# Reshaping a minibinder's interface with a Weissella dehydrogenase

The target is 2-desacetyl-2-hydroxyethyl bacteriochlorophyllide A dehydrogenase from Weissella.

Target sequence: MKAAIIKNFGDKTELQVVSDYPAPSINDDQVLVAISATSVNPIDYKARQGLLSGRFQWQFPVVLGWDVAGEIIAIGKNVTDFSIGQRVFARPANDVTGRFGSYAEFMAVDTNQLAKIPDNLTDSEAAAVPLAGETALQMLRALQIGPGKKVLIQAGAGGVGIFAIQLAKLMGAQVATTVSGSNIALVQQLGADIAIDYHKHAIQDTLSDYDAVLDTIGDIDGGMDILSSGGRLITISASLSPEQTQRAQNEAKIIATGWLQPNGQDLQQLADYIANDQLKIIIDSQYPLTTSGIQAAHARIESHHARGKIIINL

Starting minibinder sequence: MLTPDDVAEYLGLDEYFPNYDYLVDIKEQSFDPENNRYLAIADVVLYEKGGDPPDPDDEFFNWWGPIPKK

Predicted complex (target, then binder):
Amino acid sequence: MKAAIIKNFGDKTELQVVSDYPAPSINDDQVLVAISATSVNPIDYKARQGLLSGRFQWQFPVVLGWDVAGEIIAIGKNVTDFSIGQRVFARPANDVTGRFGSYAEFMAVDTNQLAKIPDNLTDSEAAAVPLAGETALQMLRALQIGPGKKVLIQAGAGGVGIFAIQLAKLMGAQVATTVSGSNIALVQQLGADIAIDYHKHAIQDTLSDYDAVLDTIGDIDGGMDILSSGGRLITISASLSPEQTQRAQNEAKIIATGWLQPNGQDLQQLADYIANDQLKIIIDSQYPLTTSGIQAAHARIESHHARGKIIINL
Amino acid sequence: MLTPDDVAEYLGLDEYFPNYDYLVDIKEQSFDPENNRYLAIADVVLYEKGGDPPDPDDEFFNWWGPIPKK
């Protein structure tokens, strides 16, 4: 099959598309998806760089990618909730070998990670949703977001940020976010109540006594500065230092690292919001699954200037 | 002393994650005599309700921070 592989850790030039890669097989609890689209996430280039080698024990060649949208073409013997020909999307769990990610024509996917693509969504748009949308949903739940809560979402125009702003508003929160000045109009359109140009202002100049912070940029100390006592911060982009843990203890604040758990029911909730026009998809750019296309997509996400999600069309 | 159930209750795991099972692993705990509270640092792993727990070194949900005395 066609797949984008890496044979070593390195920069974006390690990504090469081949035409003769082995197709995955399915077990009795899986489906085989013919992939129409995938997306690029920060974890993809971090994994390419070897920064996640402590979490994954991969053998080269590796196929990256943790977003899939496409059509079911085969089902395992135990599969009862899905049928051949259905349009589905998922944030697939990691293959512990790294050999069969979503930068490919086909992927084996566990049915407990699947949801059905709503009729009002293209496959390219569907590929934008699983990893970033499920991350936003689960982190906001862990932050206990609800009516009357005040939440800061860092980097509101990013892949996770675009979902987190909208989901936090649907949960009844007041939403502050940080963006570059050129993205203020976008995040206000998504429902942000306060948009801070982080080139001009520190968050402490405007915000105080917040209930929650979703940190996507690694500014844990800045996030703690604006929390009330009993407030919660989750970072998806940094490790916690002993000094930060001690500060949180002294200030009676909760800080955590967050990792999403792939979950088809959570993805189906996102699909239902989309079907009801309650959740908008923001696509930064689209690239083909070619050597130059996948390298350009990685360059785009590594620039940190992407506005929403970066799609790879097969 | 805080238990895994005390941590789960404080974090609201049953309310906010009703479709999940969870494991709580308390890494550290201490008593803060000035504020008359227990403090804990814990890992929290969420997984599919009725499923098997994931590998501890795979994708999991981590929590770090002070958990007050209930």
């Amino acid at each position: 099959m066609k797949a984008a592989i890496i044979k070593n850790f390195g920069d974006k030039t390690e990504l090469q598309v081949v035409s003769d890669y082995p197709a995955p097989s399915i077990n009795d609890d899986q489906v085989l998806v013919a992939i129409s689209a995938t997306s690029v996430n920060p974890i993809d280039y971090k994994a390419r760089q070897g920064l996640l080698s402590g979490r994954f024990q991969w053998q080269f060649p590796v196929v990256l990618g943790w977003d899939v949208a496409g059509e079911i073409i085969a089902i395992g013997k135990n599969v009862t909730d899905f049928s051949i020909g259905q349009r589905v999307f998922a944030r697939p769990a990691n293959d512990v070998t790294g050999r069969f990610g979503s930068y490919a024509e086909f992927m084996a996917v566990d049915t407990n990670q699947l949801a059905k693509i709503p009729d009002n969504l293209t496959d390219s748009e569907a590929a934008a949703v699983p990893l970033a949308g499920e991350t936003a949903l689960q982190m906001l739940r862990a932050l206990q977001i609800g009516p009357g809560k005040k939440v800061l979402i860092q980097a509101g125009a990013g892949g996770v940020g675009i979902f987190a702003i909208q989901l936090a508003k649907l949960m009844g929160a007041q939403v502050a976010t940080t963006v570059s000045g050129s993205n203020i109009a976008l995040v206000q359109q998504l429902g942000a109540d306060i948009a801070i140009d982080y080139h001009k202002h520190a968050i402490q100049d405007t915000l105080s006594d917040y209930d929650a912070v979703l940190d996507t940029i690694g500014d844990i100390d800045g996030g703690m500065d604006i929390l009330s006592s009993g407030g919660r911060l989750i970072t998806i982009s940094a490790s916690l230092s002993p000094e930060q843990t001690q500060r949180a203890q002294n200030e009676a604040k909760i800080i955590a690292t967050g990792w999403l758990q792939p979950n088809g029911q959570d993805l189906q909730q996102l699909a239902d919001y989309i079907a009801n026009d309650q959740l908008k998809i923001i696509i930064d750019s689209q690239y083909p699954l070619t050597t130059s296309g996948i390298q350009a997509a990685h360059a785009r996400i590594e620039s940190h200037h992407a506005r929403g999600k970066i799609i790879i069309n097969l | 002393m805080l238990t895994p159930d005390d941590v789960a209750e404080y974090l609201g795991l049953d309310e906010y994650f009703p479709n999940y099972d969870y494991l709580v692993d308390i890494k550290e705990q201490s008593f803060d005599p000035e504020n008359n509270r227990y403090l804990a640092i814990a890992d929290v792993v969420l997984y599919e309700k009725g499923g098997d727990p994931p590998d501890p070194d795979d994708e999991f949900f981590n929590w770090w921070g002070p958990i007050p005395k209930k």

All structures and binding effects described here are computational predictions, not measurements.

## 1. E48N

E48N leaves predicted binding about the same. Glu48, in the binder's second strand, rests against the target's Asn112 and hydrogen-bonds to it. The shorter, neutral asparagine bonds to target Asn263 instead, while binder Trp63 loses contact with target Ala142 and Ile234. The gain may offset the losses, and the starting design remains the baseline.

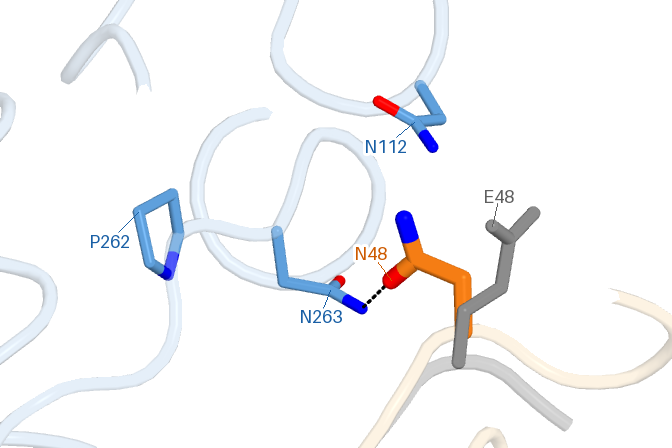
E48N near target Asn112, Pro262 and Asn263, with the old side chain gray, the new one orange and target residues blue. These views use one predicted model apiece and draw its polar contacts as dashes; some don't hold up in repeat predictions, and the text doesn't count them.

## 2. W64V

W64V is expected to help. In the binder's third strand, Trp64 lies against target Leu240 and Ile255 and pairs its backbone with Ile255. Valine keeps both interactions with Ile255 and trades Leu240 for Thr245. Its compact, beta-branched side chain favors strands, which may steady the pairing. This variant becomes the baseline.

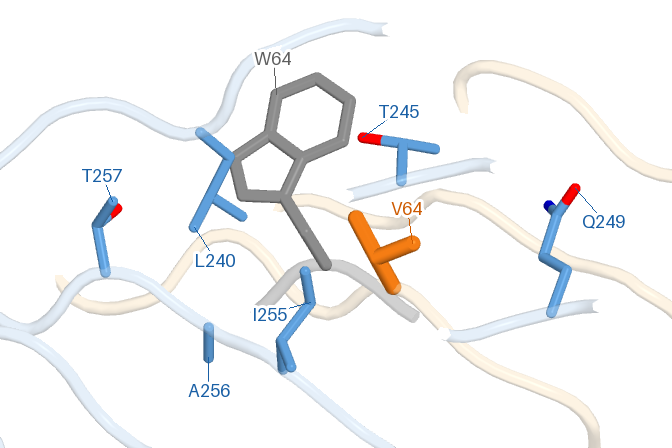
W64V among target residues including Leu240, Thr245 and Ile255.

## 3. F60H

With F60H, predicted binding hardly moves, so the baseline stays. Phe60, in the binder's third strand, makes a backbone hydrogen bond to target Trp259 and nestles against Trp259, Leu260 and Gln261. The more polar histidine only grazes Thr257 and Trp259, but binder Asn62 gains a backbone hydrogen bond to target Thr257, possibly compensating.

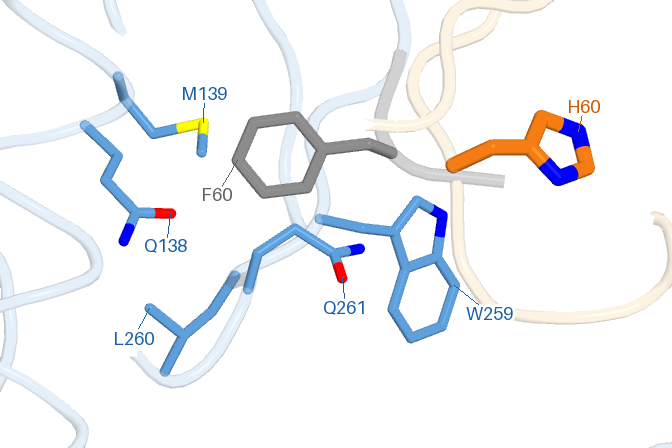
F60H beside target Trp259, Leu260 and Gln261.

## 4. Y16T

The Y16T variant is predicted to bind worse and is set aside. From a binder loop, Tyr16 reaches target Arg141 and Gln144, whereas threonine reaches only Arg141. The backbone hydrogen bond between binder Tyr10 and target Arg232 also disappears, so the cost may arise partly beyond the mutated residue.

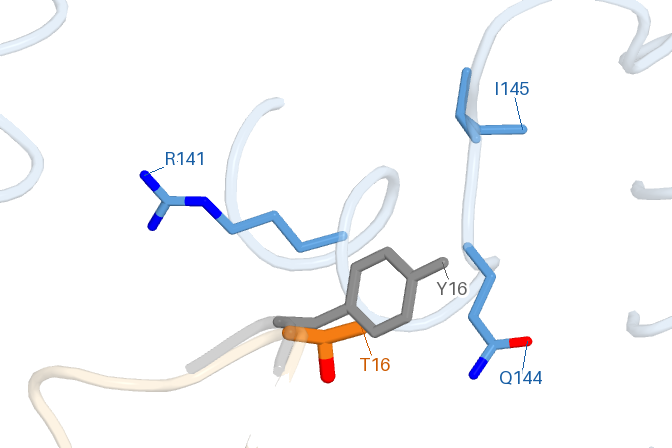
Y16T with target Arg141, Gln144 and Ile145.

## 5. P66A

P66A makes no clear difference to predicted binding and is not kept. Pro66, in the binder's third strand, sits against target Ala252, while alanine merely brushes Lys253. A new contact between binder Val64 and target Gln249 may make up for the missing ring.

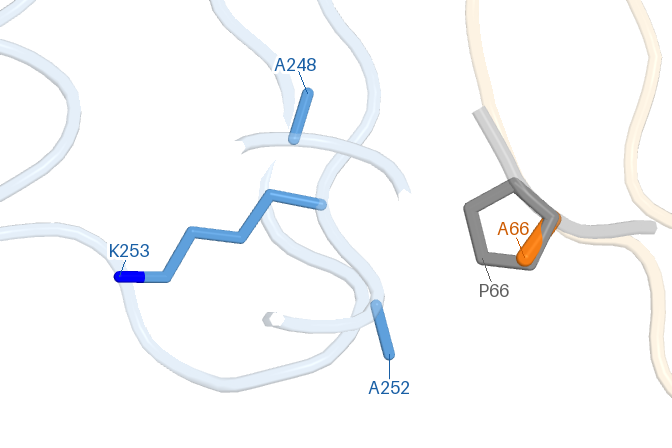
P66A near target Ala248, Ala252 and Lys253.

## 6. E59D

Predicted binding is essentially unchanged by E59D. Glu59, in a binder loop, has only faint contact with target Arg55 and Trp259, as does aspartate. Shortening a loosely engaged side chain while keeping its charge seems to matter little. The baseline retains Glu59.

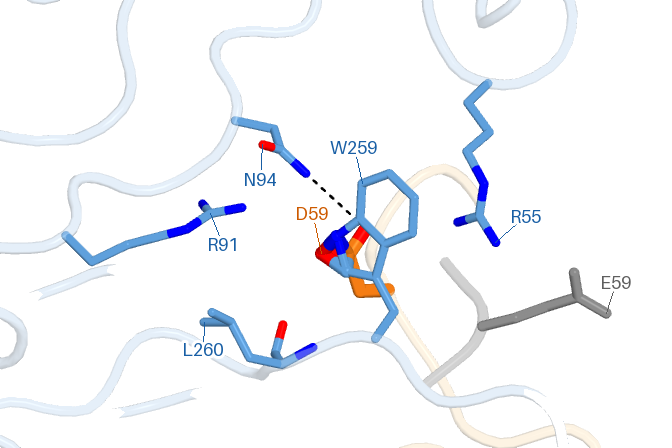
E59D near target Arg55, Arg91, Asn94 and Trp259, with the old binder overlaid on the new pose.

## 7. F61K and G65Y

Together, F61K and G65Y are expected to hurt, and neither is kept. Both lie in the binder's third strand. Phe61 covers target Met139, Ala142 and Gly258, but lysine only skims Trp259. Tyr65 meets target Ala256, whereas glycine lightly touched Lys253 and Ile254.

Binder Tyr10 and Asn62 also lose their backbone bonds to target Arg232 and Thr257, respectively, and binder Val64 leaves target Thr245. A charge plausibly suits the nonpolar patch poorly, but the bulky tyrosine could also be responsible.

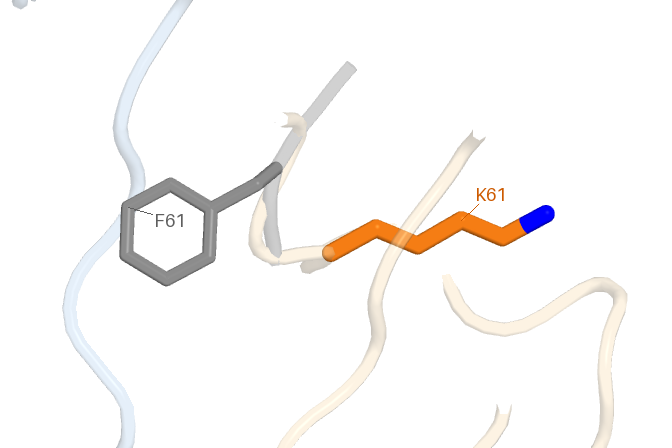
F61K with the old binder overlaid on the new pose and no target residue near enough to draw.

## 8. F60S

F60S is predicted to bind about as well as the baseline, which stands. The small serine gives up the ring's contacts with target Trp259, Leu260 and Gln261 and the backbone bond to Trp259, leaving marginal contact with Thr257 and Trp259. The contacts do not explain why this costs so little.

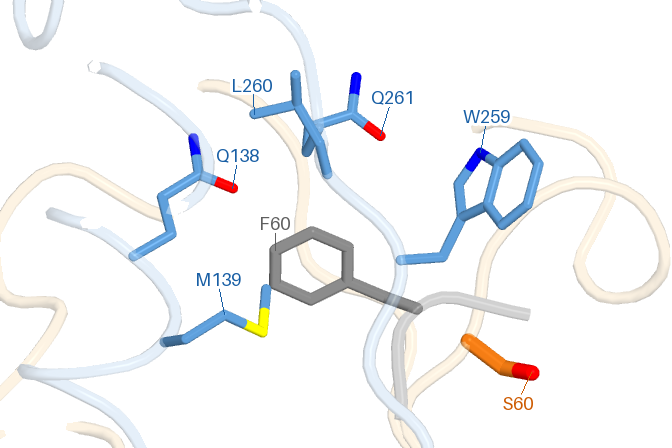
F60S alongside target Trp259, Leu260 and Gln261.

## 9. W63F

W63F has little effect on predicted binding and is not adopted. Trp63, in the binder's third strand, spans target Ala142, Ile254 and Ala256. Phenylalanine retains only Ile254, and binder Tyr10 loses its backbone bond to target Arg232. A smaller aromatic ring may be enough here, and losing that bond does not always bring a penalty.

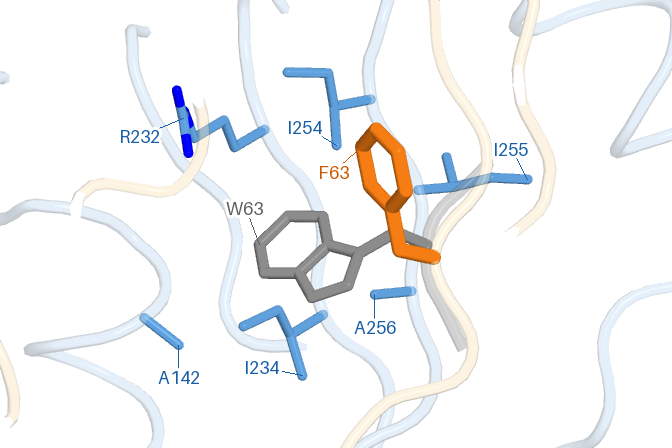
W63F among target residues including Ala142, Ile254 and Ala256.

## 10. F60I

F60I is expected neither to help nor to hurt, leaving the baseline in place. Isoleucine preserves the backbone bond to target Trp259 but packs only against Gln261. With histidine and serine also tolerated, the binder's phenyl ring at this position appears dispensable.

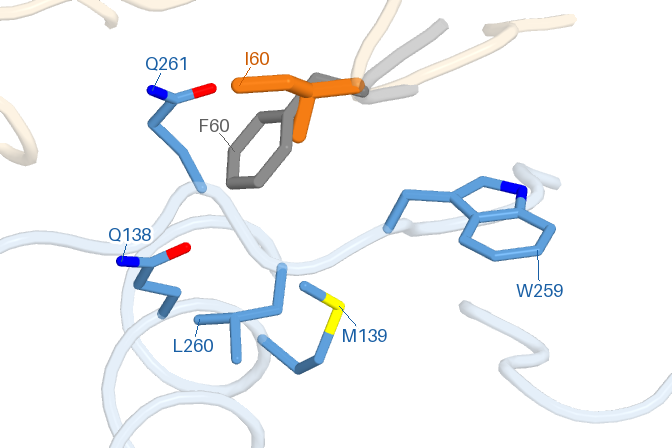
F60I next to target Trp259, Leu260 and Gln261.

## 11. Y10F and F60H

With Y10F and F60H combined, predicted binding is stronger, and both mutations enter the baseline. In the binder's first helix, Phe10 keeps tyrosine's backbone bond to target Arg232 and its contact with Ile254. Binder His60 holds the backbone bond to target Trp259 but sheds the old ring's packing.

F60H alone is neutral, which points to Y10F or to the combination. Removing a hydroxyl beside the nonpolar Ile254 could be favorable, though no new contact accounts for the gain.

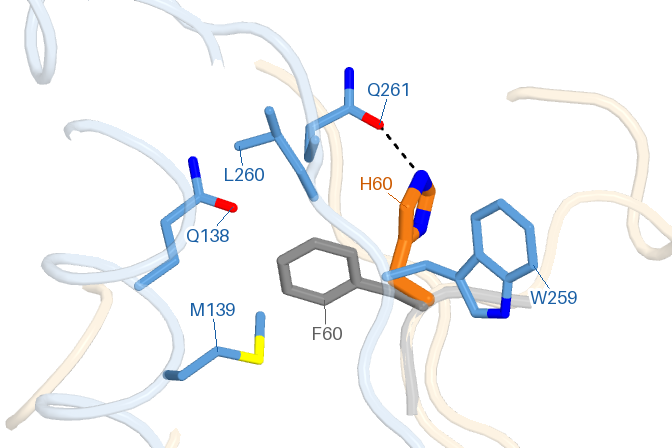
F60H, one mutation of the pair, near target Trp259, Leu260 and Gln261.

## 12. N19L

N19L weakens predicted binding, so the baseline keeps Asn19. This binder loop residue hydrogen-bonds to target Gln265. Leucine is similar in size and still touches Gln265, but it cannot bond to the amide, suggesting that this spot prefers a polar partner.

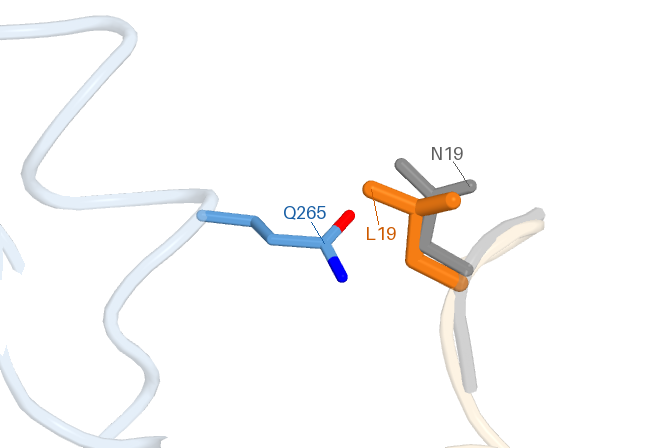
N19L beside target Gln265.

## 13. N62S

The N62S variant is predicted to bind much like the baseline and is not carried forward. In the binder's third strand, either residue pairs its backbone with that of target Thr257. That bond uses no side-chain atoms, which probably explains the tolerance.

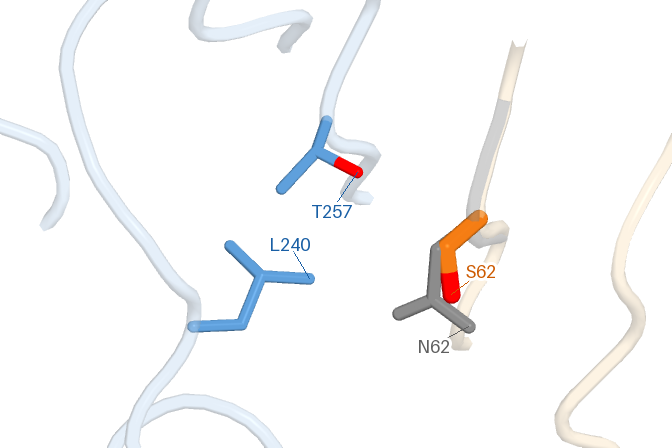
N62S with target Leu240 and Thr257.

## 14. G65L

G65L is predicted to bind better and joins the baseline. Binder Gly65 scarcely reaches target Gln249, Lys253 and Ile254, and leucine itself only brushes Ile254. The gains lie nearby: binder Asn62 adds a hydrogen bond to target Thr257, and binder Pro66 settles against target Lys253 and Ile254. Replacing a flexible glycine may hold the third strand in a shape that fits the target.

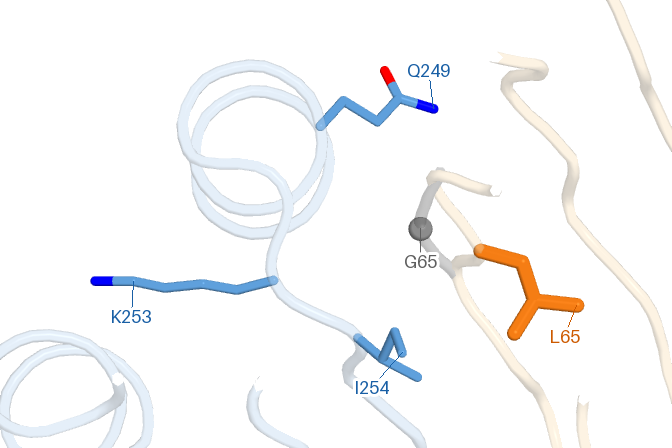
G65L near target Gln249, Lys253 and Ile254.

## 15. Y16R and F61L

Pairing Y16R with F61L makes predicted binding far weaker, and both are dropped. In the binder's loop, Arg16 keeps the contacts with target Arg141 and Gln144 and adds hydrogen bonds to the backbone of Gln144 and Ile145. Binder Leu61 retains target Met139 and Gly258 but loses Ala142 and Ile234, and binder Asn62 loses its added bond to target Thr257.

Leucine may underfill the nonpolar patch, or arginine may be repelled by the target's Arg141. Neither mutation is tested alone, so the cause stays open.

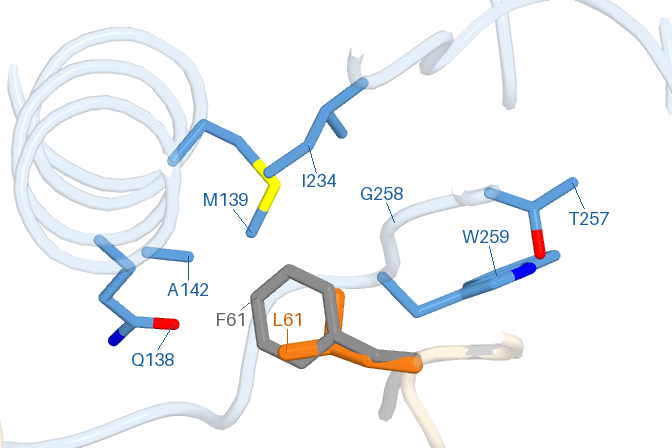
F61L among target residues including Met139, Ala142, Ile234 and Gly258.

## 16. Y16V

Predicted binding holds steady with Y16V, and the baseline keeps Tyr16. Valine touches target Arg141 but not Gln144. Elsewhere, binder Leu46 gains contact with target Gln138 and Gln261, while binder Tyr20 loses its hydrogen bond to target Asn263.

Threonine loses the same Gln144 contact yet is expected to hurt, so size alone cannot explain both results. Valine's nonpolar character or the different baseline may matter.

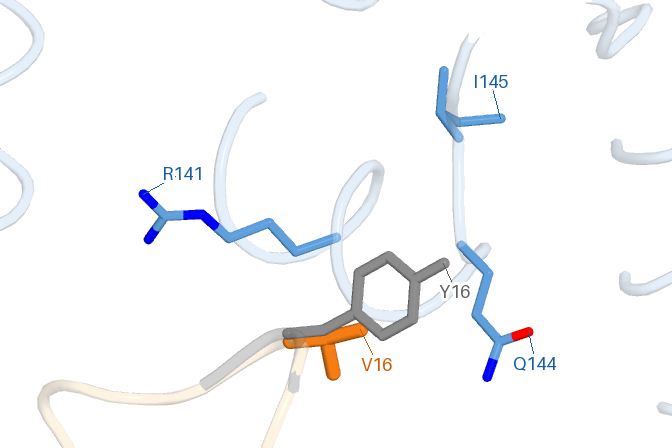
Y16V with target Arg141, Gln144 and Ile145.

## 17. F10M

F10M is expected to hurt, so the binder keeps Phe10. Methionine preserves the backbone bond to target Arg232 and the contact with Ile254, and it adds a backbone bond to Gln144. Binder Leu65 also gains packing against target Ile254. These contacts do not explain the decline, though a flexible chain may cost more to immobilize than a ring.

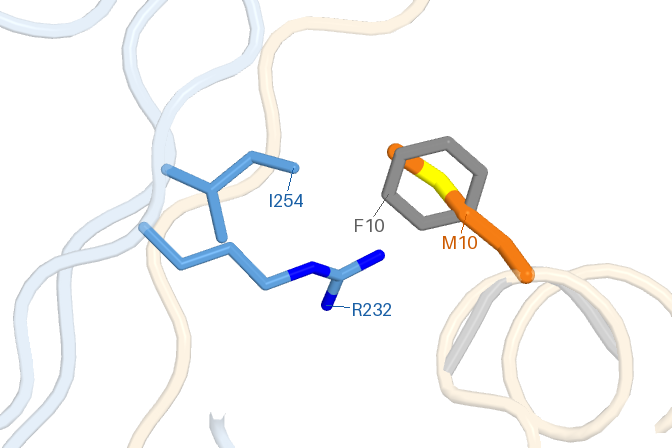
F10M beside target Arg232 and Ile254.

## The resulting design and what the target favors

The best design carries Y10F, F60H, W64V and G65L. It is predicted to bind far better than the start, and its interface is modelled with confidence.

Final sequence: MLTPDDVAEFLGLDEYFPNYDYLVDIKEQSFDPENNRYLAIADVVLYEKGGDPPDPDDEHFNWVLPIPKK

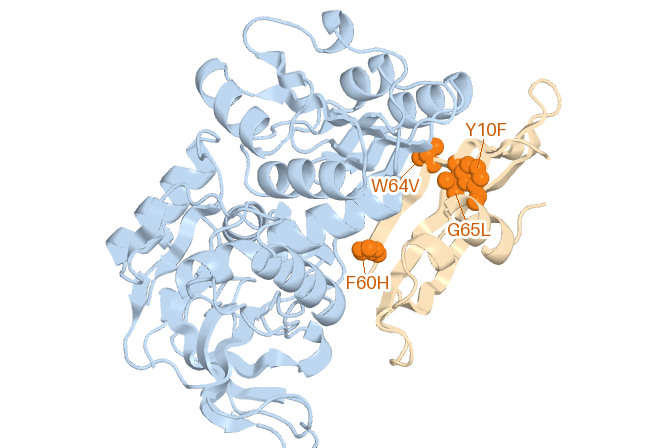
The final complex, with the target pale blue, the binder pale orange and side chains that differ from the start as orange spheres.

The predictions favor a binder strand whose backbone at positions 60, 62 and 64 pairs with target Trp259, Thr257 and Ile255. Along it, valine is preferred to tryptophan at 64, and leucine to glycine at 65. Aromatic residues at 61 and 63 cover the target's nonpolar surface around Met139, Ala142, Ile234 and Ile254, with either tryptophan or phenylalanine serving at 63.

Outside that strand, the favored binder has phenylalanine at 10 against target Ile254, a hydrogen-bonding residue at 19 for target Gln265, and tyrosine or valine at 16 against target Arg141. Binder Phe17 and Tyr20 also engage the target around Gln138, though no variant tests them. Positions 48, 59, 60, 62 and 66 tolerate the substitutions tried.

The predictions argue against methionine at 10, threonine at 16 and leucine at 19. They also suggest keeping Phe61: both variants that replace it are expected to bind worse, although each carries a second mutation that may share the blame.